Interviewer: The target is a bacterial esterase: MSSLFPDDRMTLLKTLDIEVTEATKDRVVATMPVAPKVHQPFGLLHGGASVALAETVASIGAFRNCDATQNAVGIEINANHLRAKKDGMVTAVATPIHKGRSTHVWEVKITDEAGKMVCISRCTLAIVPRG

The starting nanobody is: QVQLVESGGGSVQAGGSLRLSCAASGSNFHILAAAWFRQAPGKGREGVAVIEYQREYADAVKGRFTISQDNAKNTLYLQMNSLKPEDTAMYYCAAKIRDKNAPPSSGRGSKLYWGQGTQVTVSS

Structure prediction before any mutation:
Amino acid sequence: MSSLFPDDRMTLLKTLDIEVTEATKDRVVATMPVAPKVHQPFGLLHGGASVALAETVASIGAFRNCDATQNAVGIEINANHLRAKKDGMVTAVATPIHKGRSTHVWEVKITDEAGKMVCISRCTLAIVPRG
Amino acid sequence: QVQLVESGGGSVQAGGSLRLSCAASGSNFHILAAAWFRQAPGKGREGVAVIEYQREYADAVKGRFTISQDNAKNTLYLQMNSLKPEDTAMYYCAAKIRDKNAPPSSGRGSKLYWGQGTQVTVSS
Repeated sequence: MSSLFPDDRMTLLKTLDIEVTEATKDRVVATMPVAPKVHQPFGLLHGGASVALAETVASIGAFRNCDATQNAVGIEINANHLRAKKDGMVTAVATPIHKGRSTHVWEVKITDEAGKMVCISRCTLAIVPRG
Repeated sequence: QVQLVESGGGSVQAGGSLRLSCAASGSNFHILAAAWFRQAPGKGREGVAVIEYQREYADAVKGRFTISQDNAKNTLYLQMNSLKPEDTAMYYCAAKIRDKNAPPSSGRGSKLYWGQGTQVTVSS
């Protein structure tokens, strides 16, 4: 799904208001507002929303290493939630730990506006033939 | 400060191939998404192919066109094979570009840039 094409499809990226601000072979940066639609029942950022953000940036990073014959697909993600966040915005930075021929592992650090760690994640992606 | 310049257009017979190039010039920018659009006479501009979160193509060109990029040269390509007369159009490259100096938390740091276009004419 692309922000450049007219498209009415609802995607998780649109639903969560995730905005990608840098996307290279070695670094992906995105932001996500912390607002009621991503709150857990007590009004704090849902850990699952942080994981959705982490998978998004890791998947883009792996994709940016694919040529036109390849895609990247997620296999596994883990996360540790280290700080509560009620409002404002979080920033995710994905960097590669491992770039194999068939497997990537990317680390994602999600921070608040002051740079404090909200979530740390690792995501494994398979590099597969484009279907 | 960023400029996009297309090249590689021209005339070709149906069944032929062309490769379009789009060079991005300037400094201190991140290219977040890049795409090719086209506009045939009397029609609106339509999306052809994009690289952003994945490679996506308009239905009319799937299997015939391939979008790619060379990040070292800041160049976007469109390989067009099995060309048909209905592919005749002015082709434009477009890129969503963010200033490296814009704060990461600012959603207002990116802009959409367009090239001037290159004509592709496919005769039967």

Designer: Every structure and binding effect here is computed by a prediction model, not measured.

Interviewer: What do Leu32Phe, Glu56Arg and Arg98Asn do in the first round?

Designer: The modelled interaction gets much weaker, with no reliable pose. Originally, binder Leu32 and Arg98 rest against target Thr21, while binder Glu56 forms a salt bridge with target Arg9. Reversing that charge may cause repulsion. The start remains the running best.

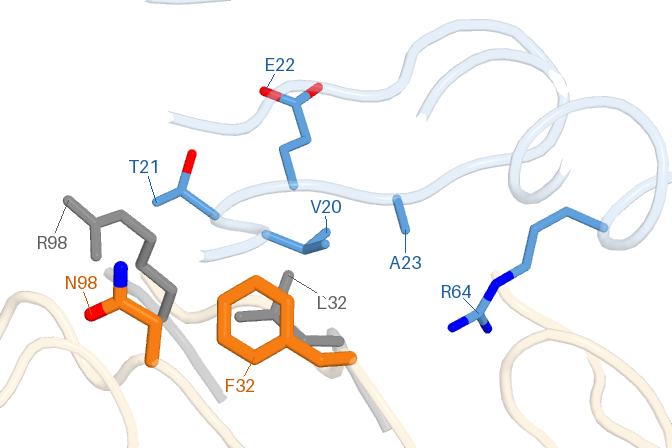
Leu32Phe and Arg98Asn near target Thr21, Glu22 and Arg64, with old side chains gray, new ones orange and target residues blue. In every panel, a dashed line is a polar contact in that particular model; the text goes by what most predictions agree on, which may be fewer bonds.

Interviewer: And Ala34Val, Pro104Val and Leu112Ile?

Designer: The modelled interaction gets stronger, and all three enter the running best. In the binder's CDR3 loop, Ile112 packs against target Leu4, which leucine only grazed, and binder Lys96 gains a hydrogen bond to target Ser3. Both valines stay peripheral. Better hydrophobic fit may help, though no replacement is isolated.

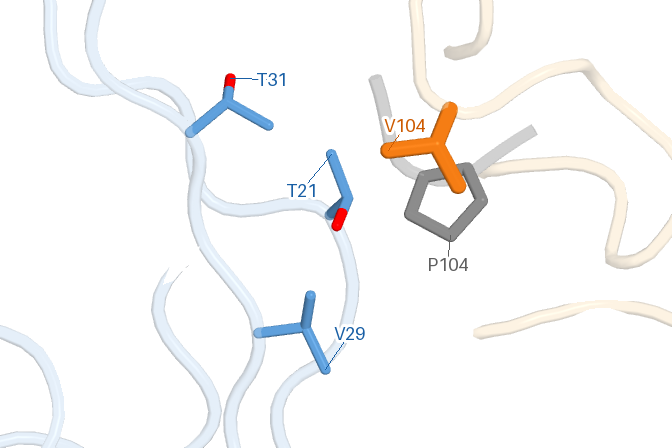
Pro104Val near target Thr21, Val29 and Thr31.

Interviewer: On that new background, what about Glu56Tyr, Arg108Gly and Lys111Arg?

Designer: They weaken the predicted interaction. In CDR2, Tyr56 lies against target Phe5 and Pro6, giving up glutamate's salt bridge and its hydrogen bonds to the backbone of target Met1 and Ser2. Aromatic packing apparently cannot compensate. The other two make little or no contact.

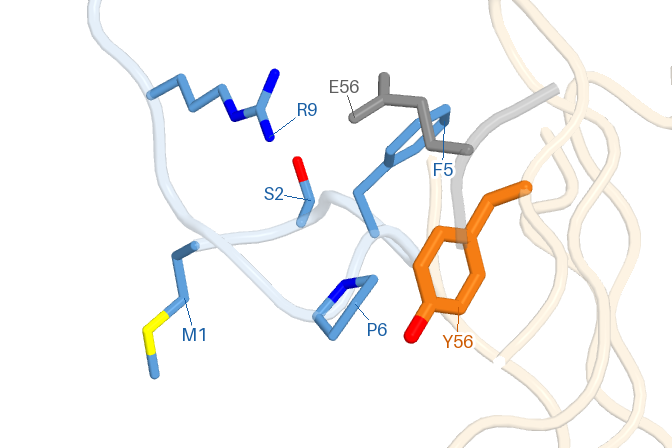
Glu56Tyr near target Met1, Ser2, Phe5, Pro6 and Arg9.

Interviewer: How do Leu32Asn, Ile51Arg and Tyr53Leu fare?

Designer: The modelled interaction is far weaker, and the pose uncertain. In the running best, Ile51 meets target Phe63, and Tyr53 sits among target Leu13, Val20 and Ile60. Adding charge and removing a ring may both suit this hydrophobic surface poorly.

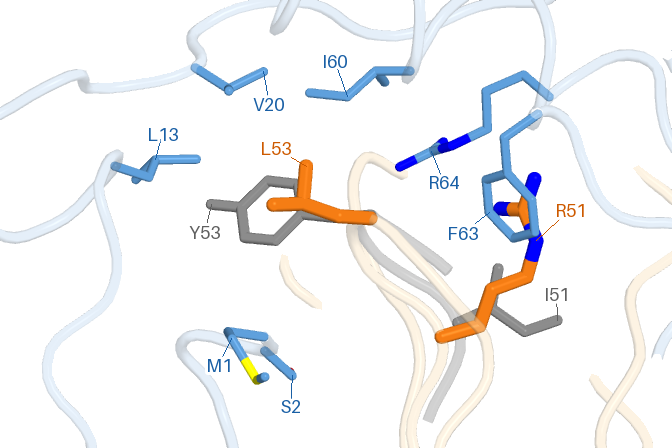
Tyr53Leu and Ile51Arg, overlaid on the earlier pose, near target Leu13, Val20, Ile60 and Phe63.

Interviewer: What follows from Ala33Ile, Lys96Asn and Ser106Glu?

Designer: A much weaker predicted interaction, without a dependable pose. Judging from the old contacts, isoleucine could crowd target Leu4, asparagine could fall short of target Ser3, and glutamate could repel target Glu19.

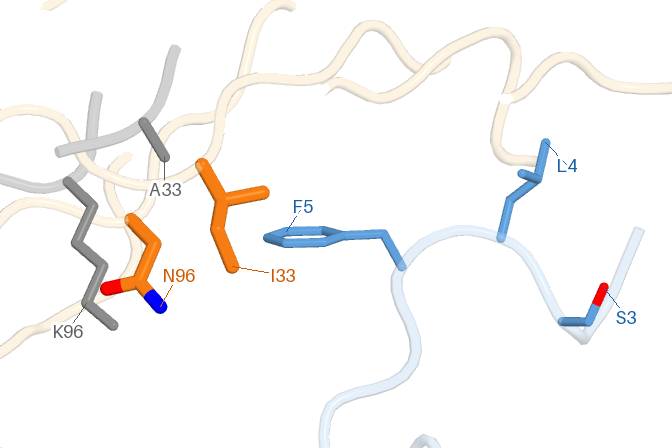
Ala33Ile and Lys96Asn near target Ser3, Leu4 and Phe5.

Interviewer: And His30Arg, Tyr53Met and Arg55Phe?

Designer: The modelled interaction weakens sharply, despite a new salt bridge from binder Arg30 to target Glu22. Methionine keeps target Leu13 and Ile60 but loses tyrosine's reach to Met1, Ser2 and Val20. Phenylalanine still meets target Phe63 but cannot supply arginine's hydrogen bond to the target Asp67 backbone.

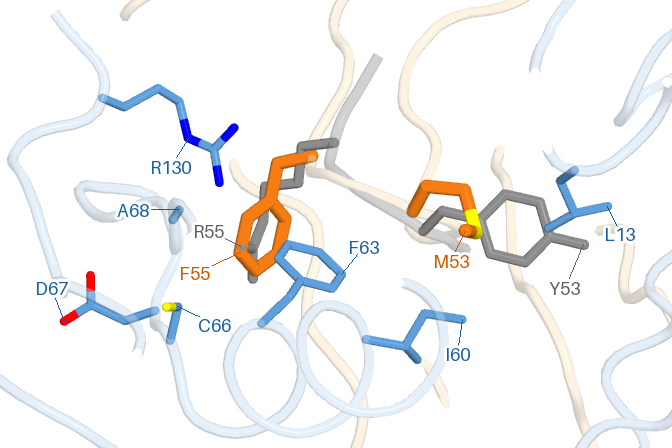
Arg55Phe and Tyr53Met near target Leu13, Ile60, Phe63 and Asp67.

Interviewer: What about the round with Gln54Asn, Arg55Thr and Gly109Leu?

Designer: Predicted binding gets much weaker, and the binder's placement is unclear. Of the replaced residues, only Arg55 makes substantial contact, along target Phe63, Asp67 and Ala68. Threonine may be too short to substitute.

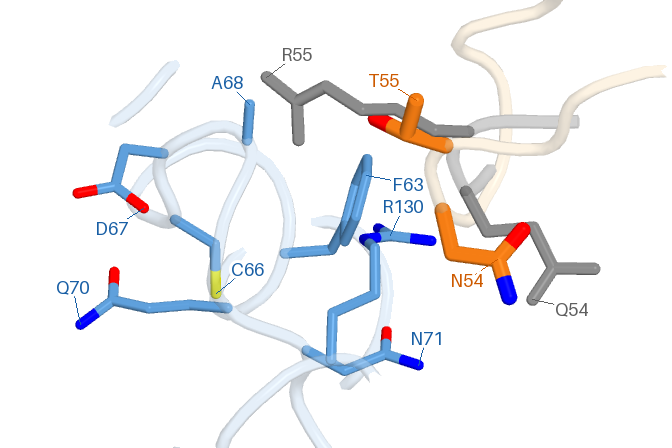
Arg55Thr and Gln54Asn near target Phe63, Asp67 and Ala68.

Interviewer: How about His30Met, Val50Tyr and Tyr53Trp?

Designer: They leave the modelled interaction far weaker, with no trustworthy pose. Binder Val50 already fits against target Ser2 and Phe5, and binder Tyr53 has close neighbours, so larger side chains may lack room.

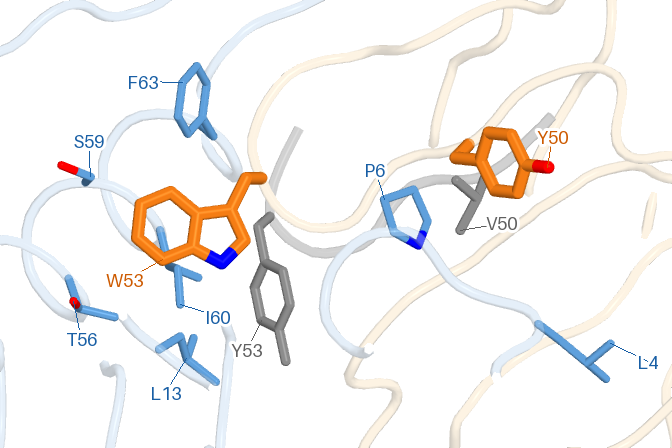
Tyr53Trp and Val50Tyr near target Leu4, Leu13, Ile60 and Phe63.

Interviewer: What happens with Glu52Ile, Arg55His and Gly107Asp?

Designer: The predicted interaction weakens greatly, and the pose shifts. Isoleucine trades glutamate's hydrogen bonds to target Ser2 and Ser3 for packing against Phe5 and Pro6. Histidine loses the bond to target Asp67, and aspartate puts negative charge beside target Glu19. Each could contribute.

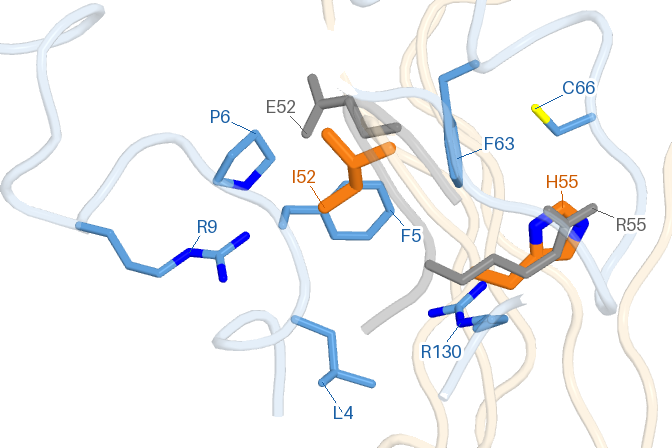
Glu52Ile and Arg55His near target Phe5, Pro6, Phe63 and Arg130.

Interviewer: And His30Tyr, Val34Ile and Tyr53Thr?

Designer: Modelled binding is much weaker. Binder Tyr30 gains a hydrogen bond to target Glu22, and Ile34 stays peripheral, but binder Thr53 retains only target Ile60 from the ring's broad footprint. Binder Glu52 also loses target Ser2. An underfilled hydrophobic patch is a likely cause.

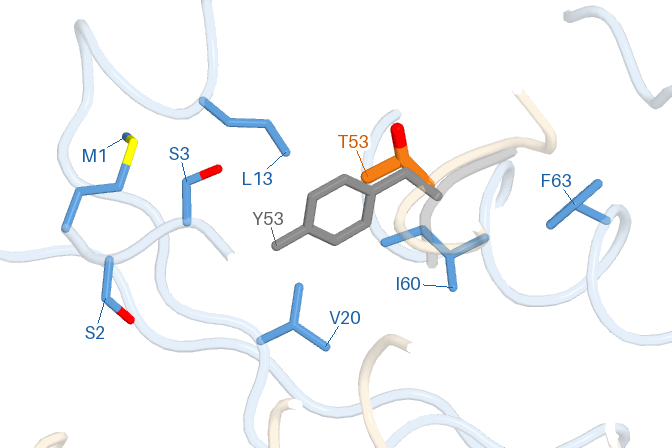
Tyr53Thr near target Ser2, Leu13, Val20 and Ile60.

Interviewer: Where do Glu52His, Glu56Ser and Gly107Ala lead?

Designer: To a weaker modelled interaction and a shifted pose. Histidine bonds to target Asp7 instead of Ser2 and Ser3, while serine loses target Met1, Ser2 and Arg9 without finding a steady partner. The glutamates seem to position the binder against the target's N-terminus.

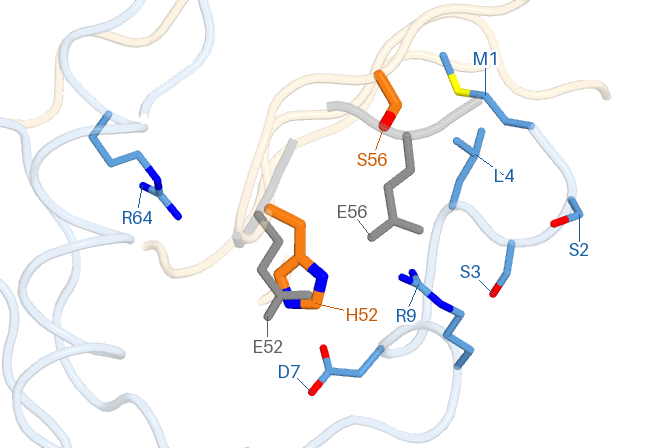
Glu52His and Glu56Ser near target Ser2, Ser3, Asp7 and Arg9.

Interviewer: What do Leu32Gly, Val50Ile and Gln54Arg do?

Designer: They make the predicted interaction far weaker, leaving no clear pose. Glycine removes the CDR1 side chain lying against target Thr21 and Glu22 and may loosen that loop. Isoleucine might also crowd target Phe5.

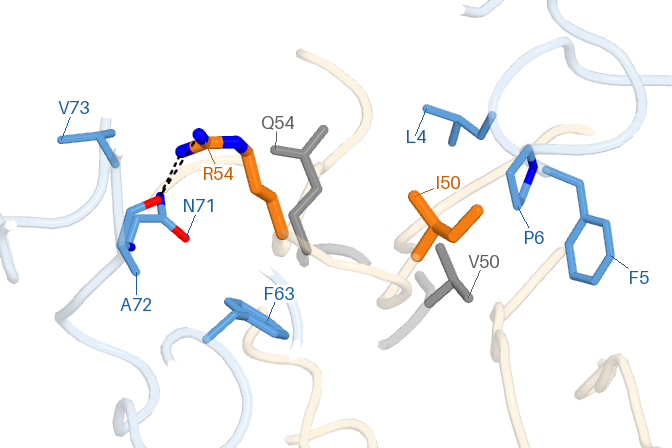
Val50Ile and Gln54Arg near target Leu4, Phe5 and Phe63.

Interviewer: And Arg55Thr, Asn101Ser and Gly107Pro?

Designer: The modelled interaction gets much weaker. Binder Thr55 makes a backbone hydrogen bond with target Arg130 but loses target Phe63, Asp67 and Ala68. Binder Ile51 and Lys96 also lose their partners. The serine and proline hardly engage the target, so suspicion falls on threonine.

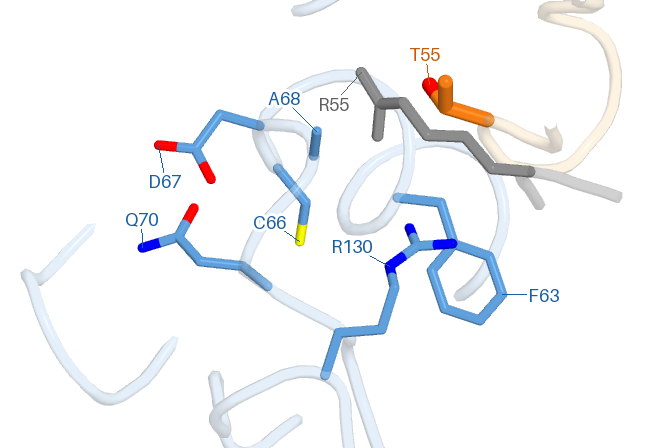
Arg55Thr near target Phe63, Asp67, Ala68 and Arg130.

Interviewer: How does the round with Gln54Gly, Arg55Thr and Gly107Pro go?

Designer: Again, predicted binding is far weaker. Threonine rests against target Arg130 in place of arginine's contacts, and binder Glu56 loses its bond to the target Ser2 backbone. The other replacements remove only glancing contacts.

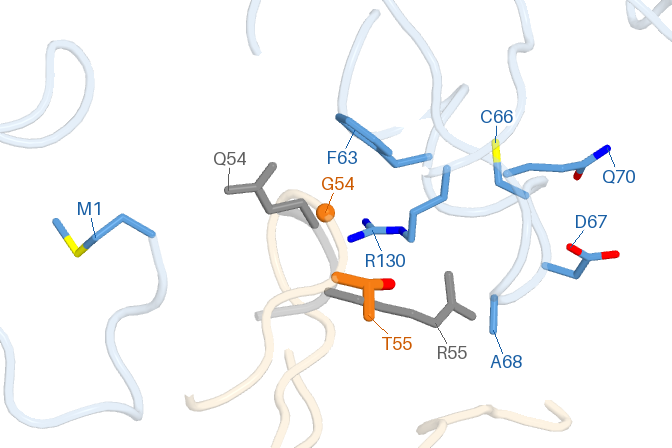
Arg55Thr and Gln54Gly near target Met1, Phe63, Asp67 and Arg130.

Interviewer: What about Gln54Gly, Ala58Gly and Gly107Pro?

Designer: The modelled interaction gets stronger, making this the running best. Binder Val50 gains packing against target Leu4, and binder Ser105 against target Met89. The new residues' own contacts explain little: Gly54 still just brushes target Phe63, and the others have no steady partner. The previous round shares two replacements, suggesting Arg55Thr does the damage there, although Ala58Gly also differs.

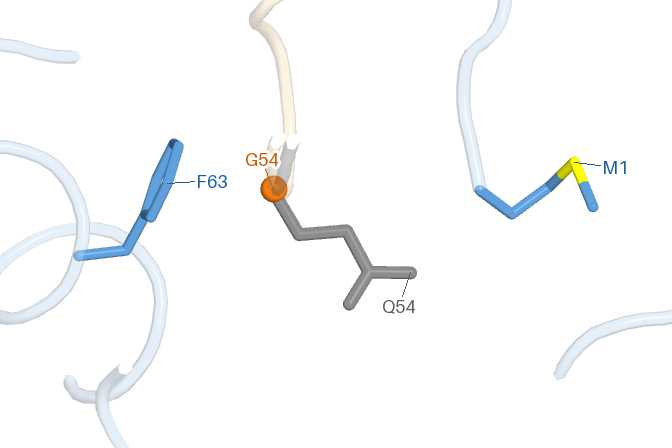
Gln54Gly near target Met1 and Phe63.

Interviewer: Starting from there, what do Gly54Asn, Arg55Thr and Val104Asp give?

Designer: A much weaker modelled interaction, with the pose unresolved. Arginine's reach across target Phe63, Asp67 and Ala68 is presumably missed. Aspartate also adds charge where valine skims target Thr21, Thr31 and Thr91.

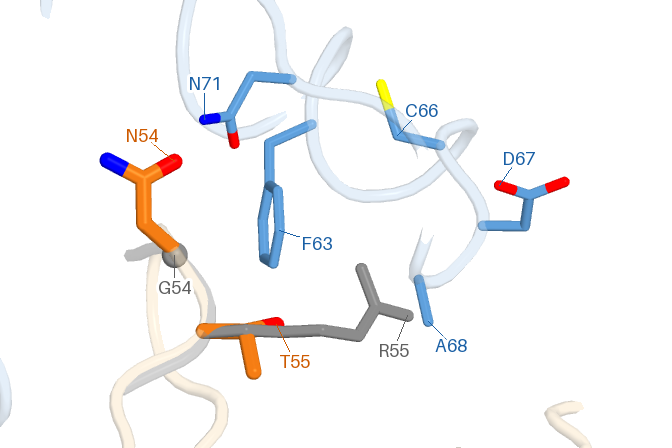
Arg55Thr and Gly54Asn, overlaid on the earlier pose, near target Phe63, Asp67 and Ala68.

Interviewer: And Val50Phe, Lys96Ile and Ile112Leu?

Designer: Predicted binding weakens greatly, and no reliable pose emerges. All three replaced residues contact the target's stretch from Ser2 to Phe5. Phenylalanine may crowd it, isoleucine cannot make lysine's hydrogen bond, and leucine may loosen the packing against target Leu4.

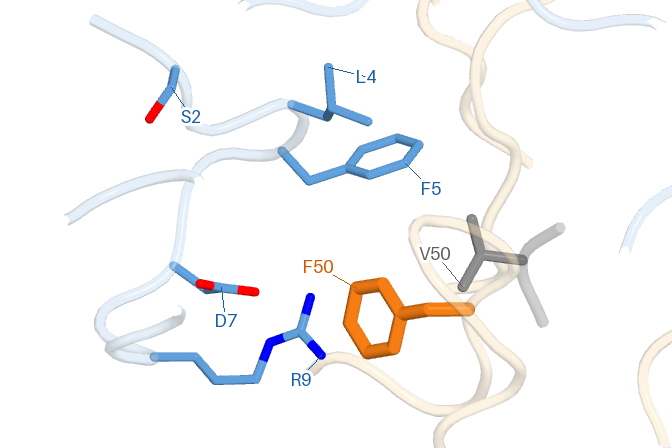
Val50Phe near target Ser2, Leu4 and Phe5.

Interviewer: How do Tyr53Ile, Arg55Thr and Ser110Thr fare?

Designer: The modelled interaction is far weaker, with the placement in doubt. Binder Ser110 only grazes target Glu19, so the likelier cause is shortening the two side chains that cover target Leu13, Ile60 and Phe63.

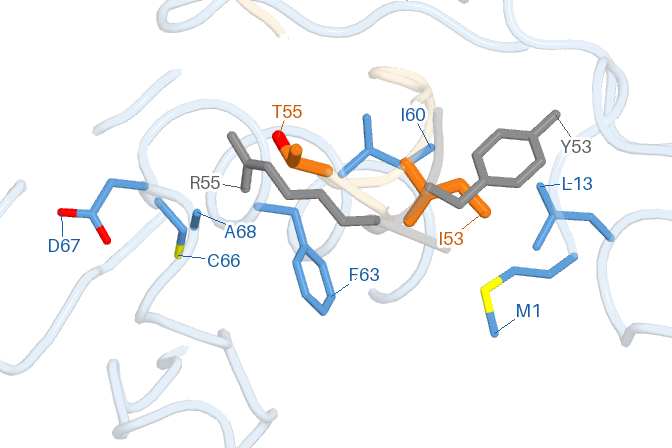
Tyr53Ile and Arg55Thr near target Leu13, Ile60, Phe63 and Asp67.

Interviewer: Which design comes out best overall?

Designer: The one carrying Ala34Val, Gln54Gly, Ala58Gly, Pro104Val, Gly107Pro and Leu112Ile: QVQLVESGGGSVQAGGSLRLSCAASGSNFHILAVAWFRQAPGKGREGVAVIEYGREYGDAVKGRFTISQDNAKNTLYLQMNSLKPEDTAMYYCAAKIRDKNAPVSSPRGSKIYWGQGTQVTVSS

Its modelled interaction is much stronger than the start's, and its interface is predicted with moderate confidence.

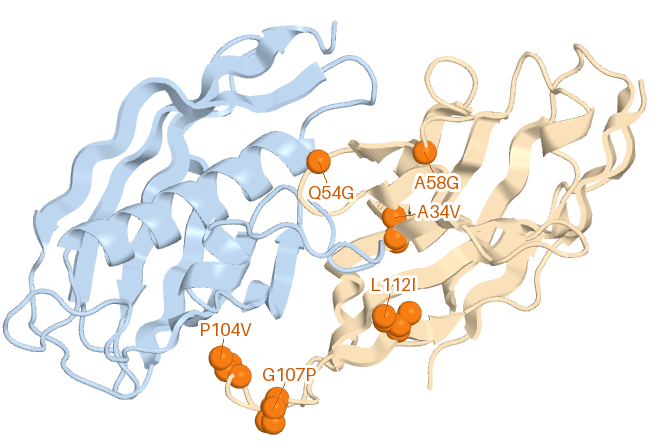
The final complex, with the target pale blue, the binder pale orange and side chains differing from the start as orange spheres.

Interviewer: So what does this target want from a binder?

Designer: The predictions favor keeping the core of CDR2, though grouped replacements make each preference an inference. That means tyrosine at binder position 53 against target Leu13, Val20 and Ile60, hydrophobic Ile51 against target Phe63, and a long, hydrogen-bonding Arg55 reaching the target Asp67 backbone.

At the target's N-terminus, they favor polar bonds from binder Glu52, Glu56 and Lys96, with nonpolar binder Ala33, Phe37, Val50 and Ile112 around target Leu4 and Phe5. In CDR1, Leu32 supplies packing against target Thr21 and Glu22.

They disfavor swapping binder Tyr53 for smaller residues or tryptophan, shortening Arg55, enlarging Val50, or giving up Leu32, Lys96 or either glutamate. The predicted gains come from changing positions with little or no initial contact while that core stays in place.